# Reshaping a minibinder against a pentapeptide repeat protein

Our target was a pentapeptide repeat-containing protein from Chloroflexota: MNKNHLEIILKSDFKDIENWHEQNQYEELDLSGAFFSGKDFSKFDFSRSILDHSTFIDCNLDETVFNSVKFRNATIENVSAKKSIFNRTNFFNSNLKNIDFYGSKFYRCVFTDAKIENISLKSTALYKVSWPATFNHLAN

Our starting design was a 69-residue minibinder: QLSEEETKKLDFRFDKMLRDLHREALKLDDSKENMIKSHEEFLKVYKKEDKELGEDDDDDDDEAYFNFD

Let's begin with the site. The binder's first helix ran along target Tyr26, Arg48 and an acidic patch of Glu18, Glu22 and Asp45. Its second helix covered target Ile85, Lys105 and Tyr107 and reached a basic patch of Arg88, Arg108 and Lys128. A short binder strand paired with the target backbone from Ser123 to Leu126.

Every structure here was computed, and every effect came from comparing predictions rather than from measurement. Each mutant was built on the best binder so far, which we'll call the reference.

## Leu26→Tyr/Phe42→Asn

When Leu26→Tyr/Phe42→Asn was introduced into the starting design, predicted binding declined. The new tyrosine kept leucine's contacts with target Glu63 and Lys83. Binder Phe42 had rested against target Ile85, Lys105 and Tyr107, whereas asparagine reached only Tyr107. Its hydrogen bond there may have been poor compensation for a buried ring, though either mutation could have been responsible.

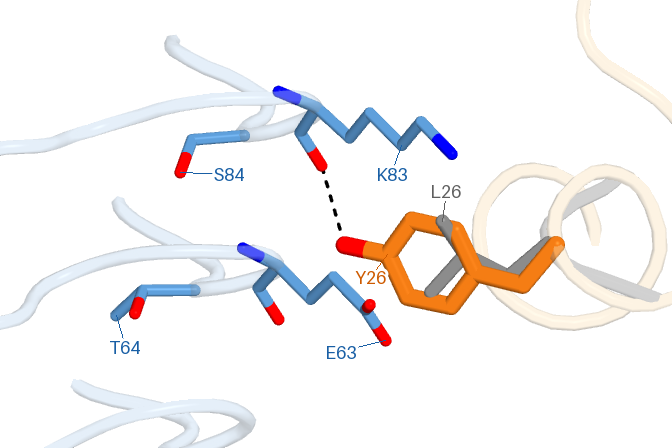
Leu26→Tyr beside target Glu63 and Lys83, with the old side chain gray, the new one orange and target residues blue. These views use one predicted model apiece and draw its polar contacts as dashes; the discussion ignores those that don't recur across predictions.

## Lys9→Met/Phe12→Met/Arg19→Glu/Leu26→Arg

By the model's reckoning, Lys9→Met/Phe12→Met/Arg19→Glu/Leu26→Arg made a far weaker binder. It could not be placed reliably, so we have only the old contacts to go on. Binder Arg19 had formed salt bridges with target Glu22 and Asp45, which would probably repel a glutamate. The new arginine would have faced target Lys83, another like charge, while both methionines replaced residues touching target Tyr26.

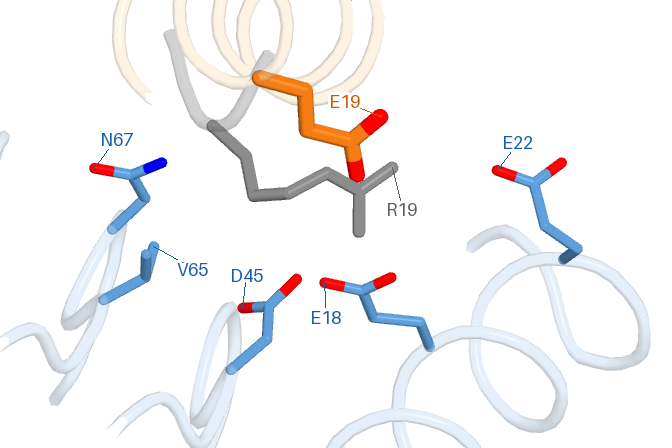
Arg19→Glu, laid onto the reference's pose, near target Glu18, Glu22 and Asp45.

## His22→Asn/His39→Ala

Engineered into the reference, His22→Asn/His39→Ala tightened predicted binding, and both mutations were carried forward. Asparagine kept histidine's hydrogen bond to the backbone of target Lys83 and its contact with Ile85. Alanine gave up a hydrogen bond to target Tyr107 and only grazed the surface. Perhaps smaller side chains let the helices settle better, since new contacts appeared as far away as target His21 and Ser47.

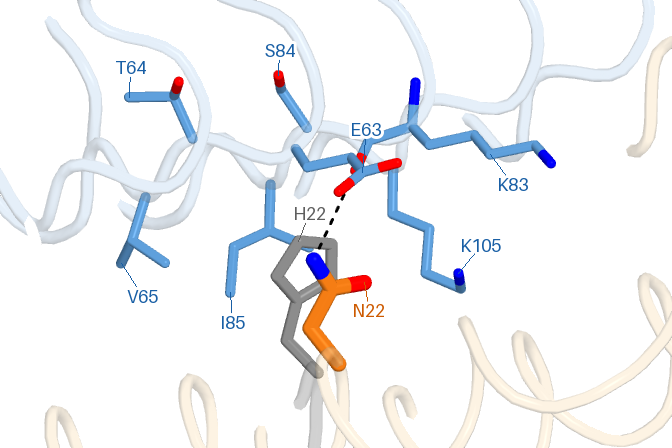
His22→Asn among target Val65, Lys83, Ile85 and Lys105.

## Phe12→Tyr/Asp30→Trp/Lys47→Val/Tyr65→Ile

Grafting Phe12→Tyr/Asp30→Trp/Lys47→Val/Tyr65→Ile onto the new reference loosened its modelled grip. The tyrosine at 12 gained a hydrogen bond to target Glu22, but tryptophan gave up aspartate's salt bridge to target Lys83. Valine scarcely reached target Tyr127, where lysine had rested, and isoleucine lost the ring's contacts with target Leu126, His137 and Leu138. Any of these losses could have mattered.

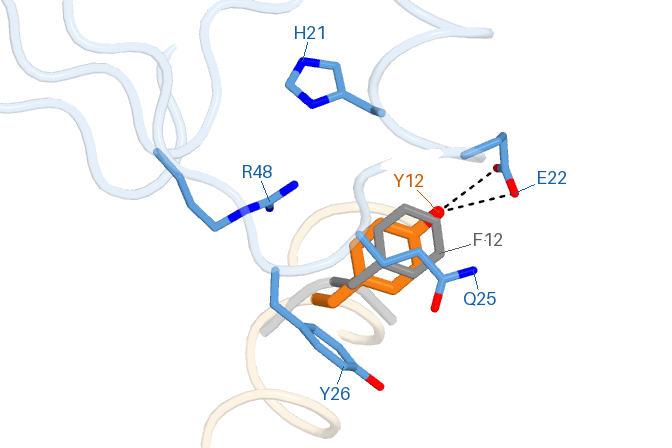
Phe12→Tyr beside target Glu22, Gln25 and Tyr26.

## Glu55→Arg/Tyr65→Asn

When Glu55→Arg/Tyr65→Asn was introduced, predicted binding held steady, and the reference stayed. Arginine turned a salt bridge with target Arg88 into a meeting of like charges, and the contacts don't explain why that was tolerated. Asparagine lost tyrosine's packing but kept the backbone hydrogen bond to target Leu126, suggesting that strand pairing mattered more than the side chain.

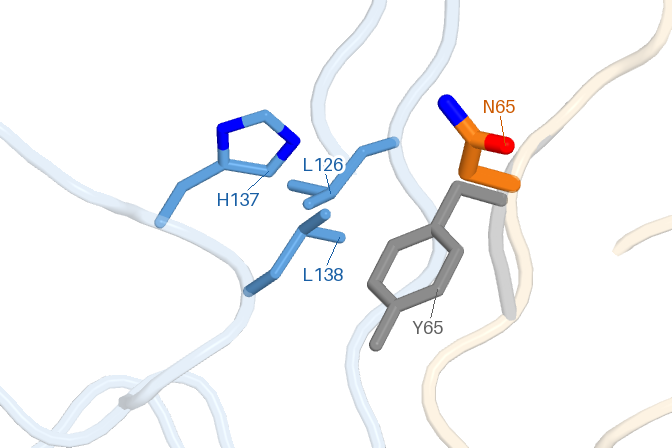
Tyr65→Asn beside target Leu126, His137 and Leu138.

## Asp11→Thr/Tyr46→Ser/Ala64→Leu/Tyr65→Lys

The model judged Asp11→Thr/Tyr46→Ser/Ala64→Leu/Tyr65→Lys a stronger binder, and it became the reference. Serine formed a hydrogen bond with target Asn87, an amide that tyrosine had only leaned against. Leucine laid a larger nonpolar group on target Ala125, whereas alanine had touched Tyr127. Lysine preserved the strand pairing, and threonine, like aspartate, merely brushed target Arg48. The four came together, so none can take the credit alone.

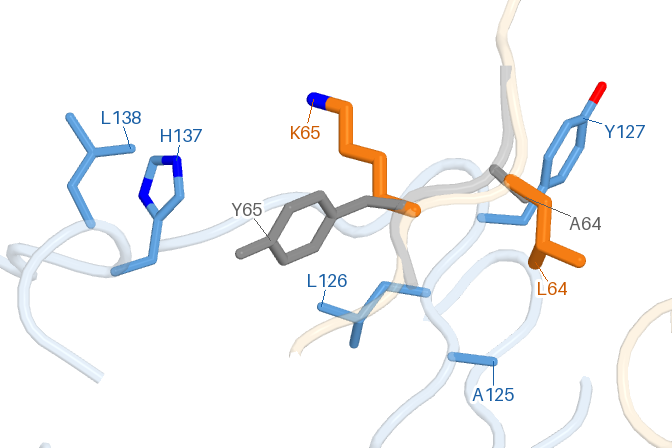
Tyr65→Lys and Ala64→Leu along target Ala125, Leu126 and Tyr127.

## Phe12→Tyr/Phe42→Glu

Built into this reference, Phe12→Tyr/Phe42→Glu greatly weakened predicted binding and left no trustworthy structure of the complex. Binder Phe12 had lain against target His21, Glu22 and Gln25, and binder Phe42 had nestled among target Ile85, Asn87, Lys105 and Tyr107. Burying a carboxylate in place of a ring is usually costly, which made glutamate the likelier cause.

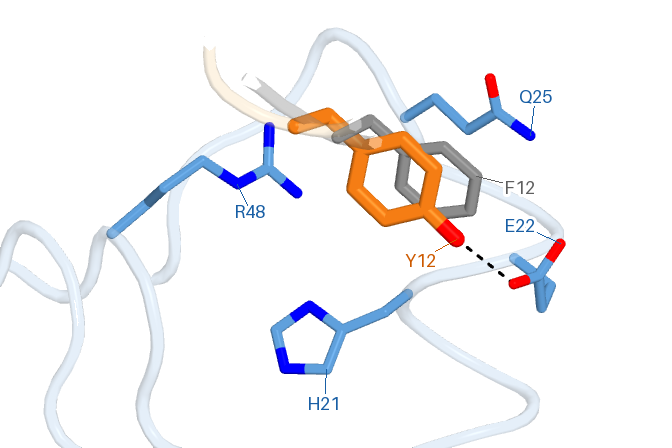
Phe12→Tyr with target His21, Glu22, Gln25 and Arg48.

## Phe12→Tyr/Phe66→Leu

Grafting on Phe12→Tyr/Phe66→Leu left the computed grip about the same, and neither mutation was kept. Tyrosine still met target His21 and Gln25, while leucine covered target Ala125 as phenylalanine had. With tyrosine apparently tolerated at 12, the case against glutamate in the previous mutant grew stronger.

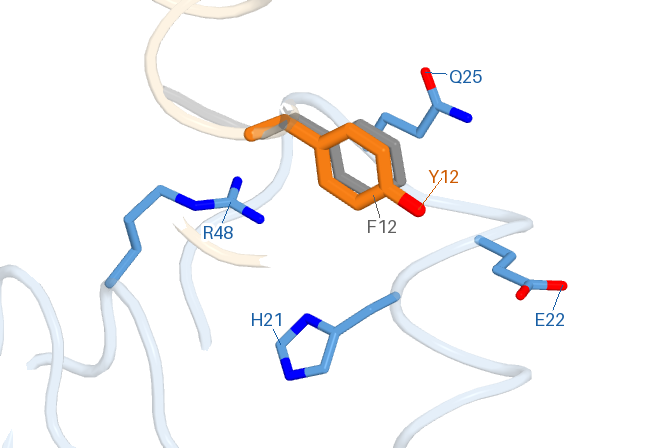
Phe12→Tyr near target His21, Gln25 and Arg48.

## Lys8→Gly/Asp15→Asn

When Lys8→Gly/Asp15→Asn was introduced, predicted binding fell. Glycine lost lysine's contact with target Tyr26, and it also tends to destabilize helices. Neutral asparagine made a hydrogen bond to target Asn67 but forfeited aspartate's salt bridge to target Arg48. Both changes plausibly loosened the first helix's hold.

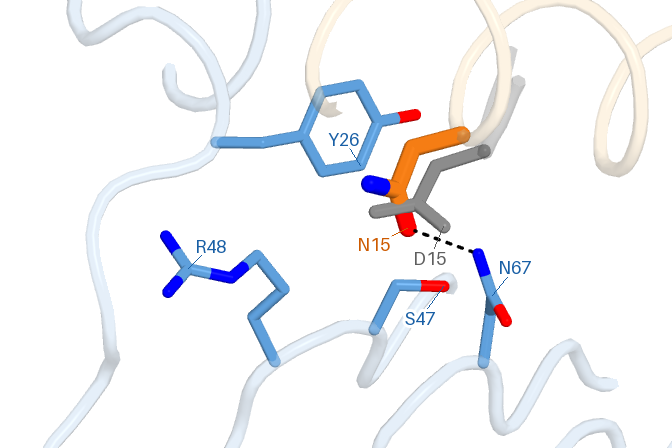
Asp15→Asn among target Tyr26, Ser47, Arg48 and Asn67.

## Thr11→Tyr/Asp30→Trp/Met35→Thr/Asp62→Ile

In the model's estimation, Thr11→Tyr/Asp30→Trp/Met35→Thr/Asp62→Ile was a weaker binder than the reference. Tyrosine stayed at the fringe near target Arg48, and isoleucine kept aspartate's contacts with target Tyr127 and Lys128. Threonine, shorter than methionine, hardly reached target Ser123. Tryptophan again removed the salt bridge to target Lys83 and a hydrogen bond to target Tyr102, making it a recurring suspect.

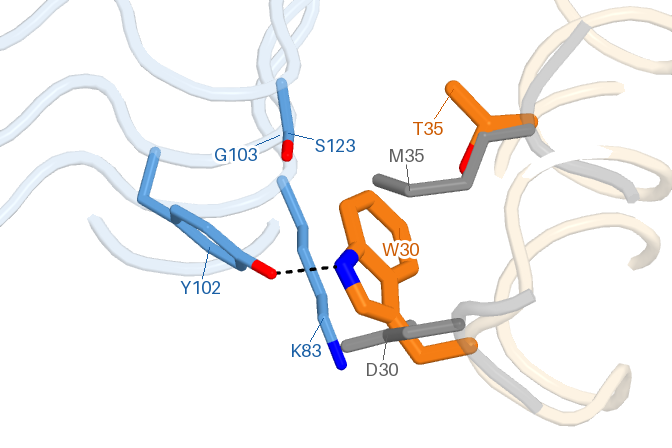
Asp30→Trp and Met35→Thr beside target Lys83, Tyr102 and Ser123.

## Leu26→Tyr/Asp56→Tyr

Engineered into the reference, Leu26→Tyr/Asp56→Tyr loosened modelled binding. The tyrosine at 26 made a hydrogen bond to the backbone of target Glu63 but lost leucine's contact with Lys83. Position 56 made no lasting contact before or after. Both mutants with a ring at 26 had now fared worse, hinting that it was too bulky, although it was never tested alone.

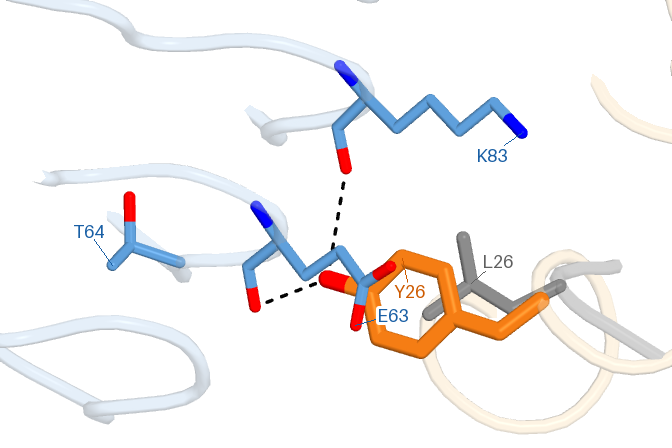
Leu26→Tyr beside target Glu63, Thr64 and Lys83.

## Arg23→Phe/Glu49→Met

Adding Arg23→Phe/Glu49→Met left the predicted grip essentially unchanged, so the reference stood. Phenylalanine lost arginine's salt bridge to target Glu18 and its hydrogen bond to the backbone of target Lys43. Methionine stayed against target Arg88, without glutamate's salt bridge there or its hydrogen bond to Asn87. Either these polar links were worth little, or the mutations offset each other.

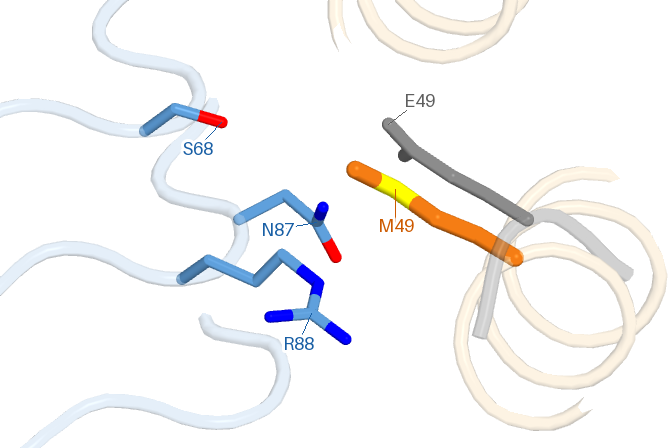
Glu49→Met near target Ser68, Asn87 and Arg88.

## Leu26→Ile/Asp62→Glu

With Leu26→Ile/Asp62→Glu in place, computed binding held steady, and neither mutation was adopted. Isoleucine kept leucine's contact with target Glu63, though not with Lys83. Glutamate remained against target Tyr127 and Lys128 and added a hydrogen bond to the latter's backbone. Both swaps conserved the chemistry, which probably explains the tolerance.

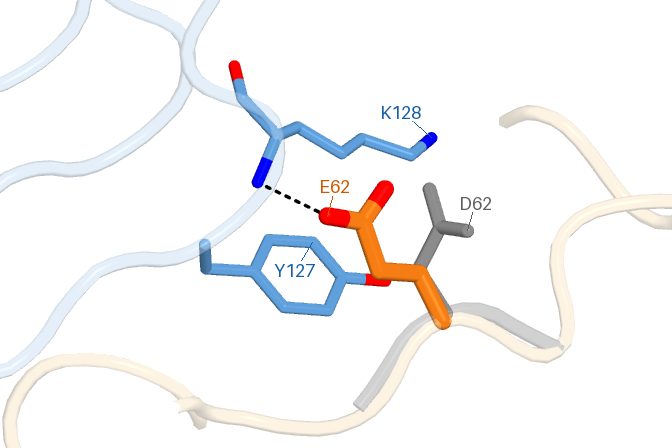
Asp62→Glu beside target Tyr127 and Lys128.

## Phe42→Ser/Phe66→Tyr

By the model's reckoning, Phe42→Ser/Phe66→Tyr was a far weaker binder. Tyrosine still covered target Ala125, but serine kept none of the ring's contacts with target Ile85, Asn87, Lys105 and Tyr107. Every mutant with a polar replacement for binder Phe42 had now lost ground, which suggested that this ring anchored the interface.

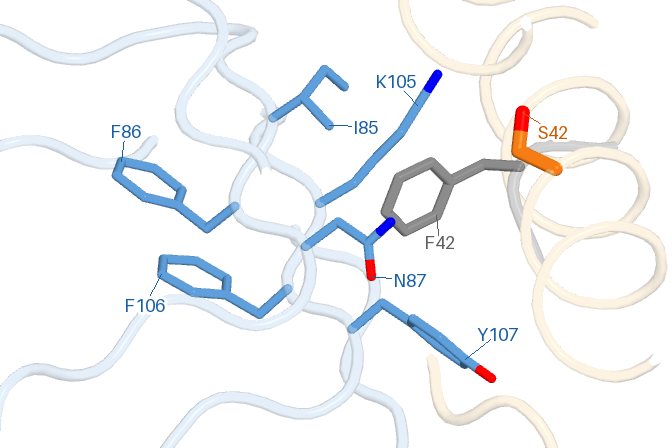
Phe42→Ser among target Ile85, Asn87, Lys105 and Tyr107.

## Leu18→Ser/Asp30→Leu

Built into the reference, Leu18→Ser/Asp30→Leu preserved predicted binding but was not carried forward. Serine exchanged packing against target Asn67 and Asn87 for a hydrogen bond to Asn67. The leucine at 30 lay against target Lys83 and Tyr102 without aspartate's polar bonds. So losing that salt bridge probably did not, by itself, explain the tryptophan mutants; bulk or their other mutations may have.

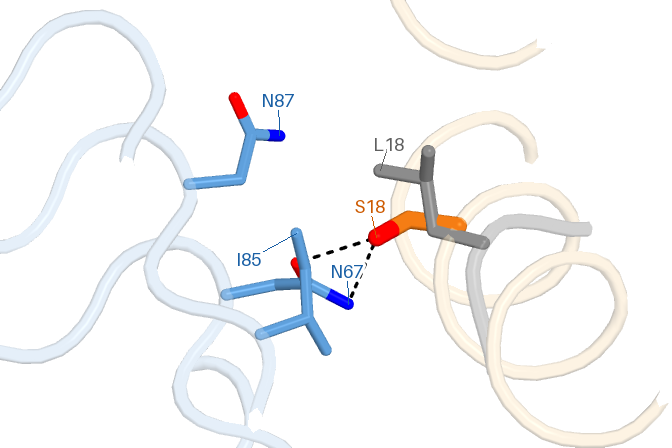
Leu18→Ser near target Asn67, Ile85 and Asn87.

## Leu43→Val/Glu49→Met

Grafting Leu43→Val/Glu49→Met onto the reference improved its predicted grip, and both mutations were kept. Valine touched target Tyr107 and Tyr127, as leucine had, and methionine again lay along target Arg88 without the salt bridge. Farther off, binder Asp15 gained contacts with target Asn67 and Ser68. The helices may have shifted subtly, but the local contacts don't explain the gain, and neither mutation was tested alone.

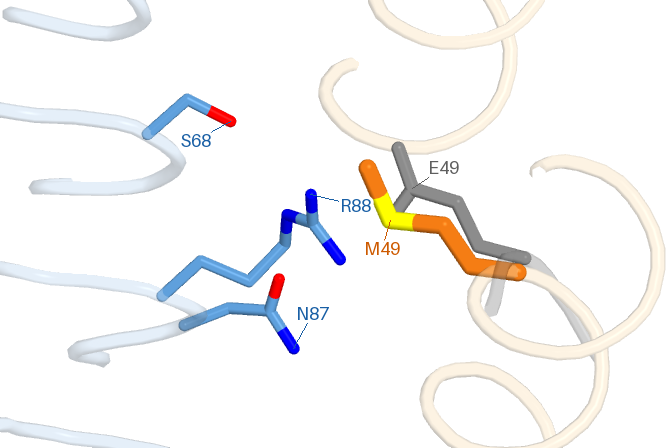
Glu49→Met beside target Asn87 and Arg88.

## The final design

That last mutant was the best overall, predicted to bind far better than the start. It carried Asp11→Thr/His22→Asn/His39→Ala/Leu43→Val/Tyr46→Ser/Glu49→Met/Ala64→Leu/Tyr65→Lys.

Its sequence was: QLSEEETKKLTFRFDKMLRDLNREALKLDDSKENMIKSAEEFVKVSKKMDKELGEDDDDDDDELKFNFD

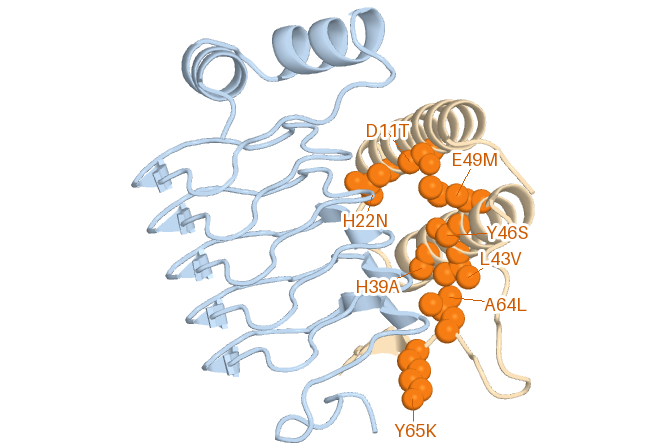
The final complex, with the target pale blue, the binder pale orange and side chains that differ from the start as orange spheres.

## What this target wants from a binder

So what should you take away? Above all, the predictions favored keeping phenylalanine at binder position 42, against target Ile85, Lys105 and Tyr107. Around it they favored smaller side chains, always tested in combination: asparagine at 22, alanine at 39, valine at 43 and serine at 46. Nonpolar methionine at 49 and leucine at 64 also accompanied gains.

On the first helix, the favored designs kept lysine at 8 against target Tyr26, an aromatic ring at 12, aspartate at 15 facing target Arg48, arginine at 19 facing the acidic patch, and an aliphatic residue at 26. The binder's strand seemed to rely on backbone pairing, tolerating different side chains at 65 and 66, and the salt bridges from binder positions 23, 30, 49 and 55 appeared dispensable.

The predictions argued most strongly against a polar or charged residue at 42. More tentatively, they disfavored reversing the charge at 19, pairing glycine at 8 with a neutral residue at 15, and placing bulky rings at 26 or 30.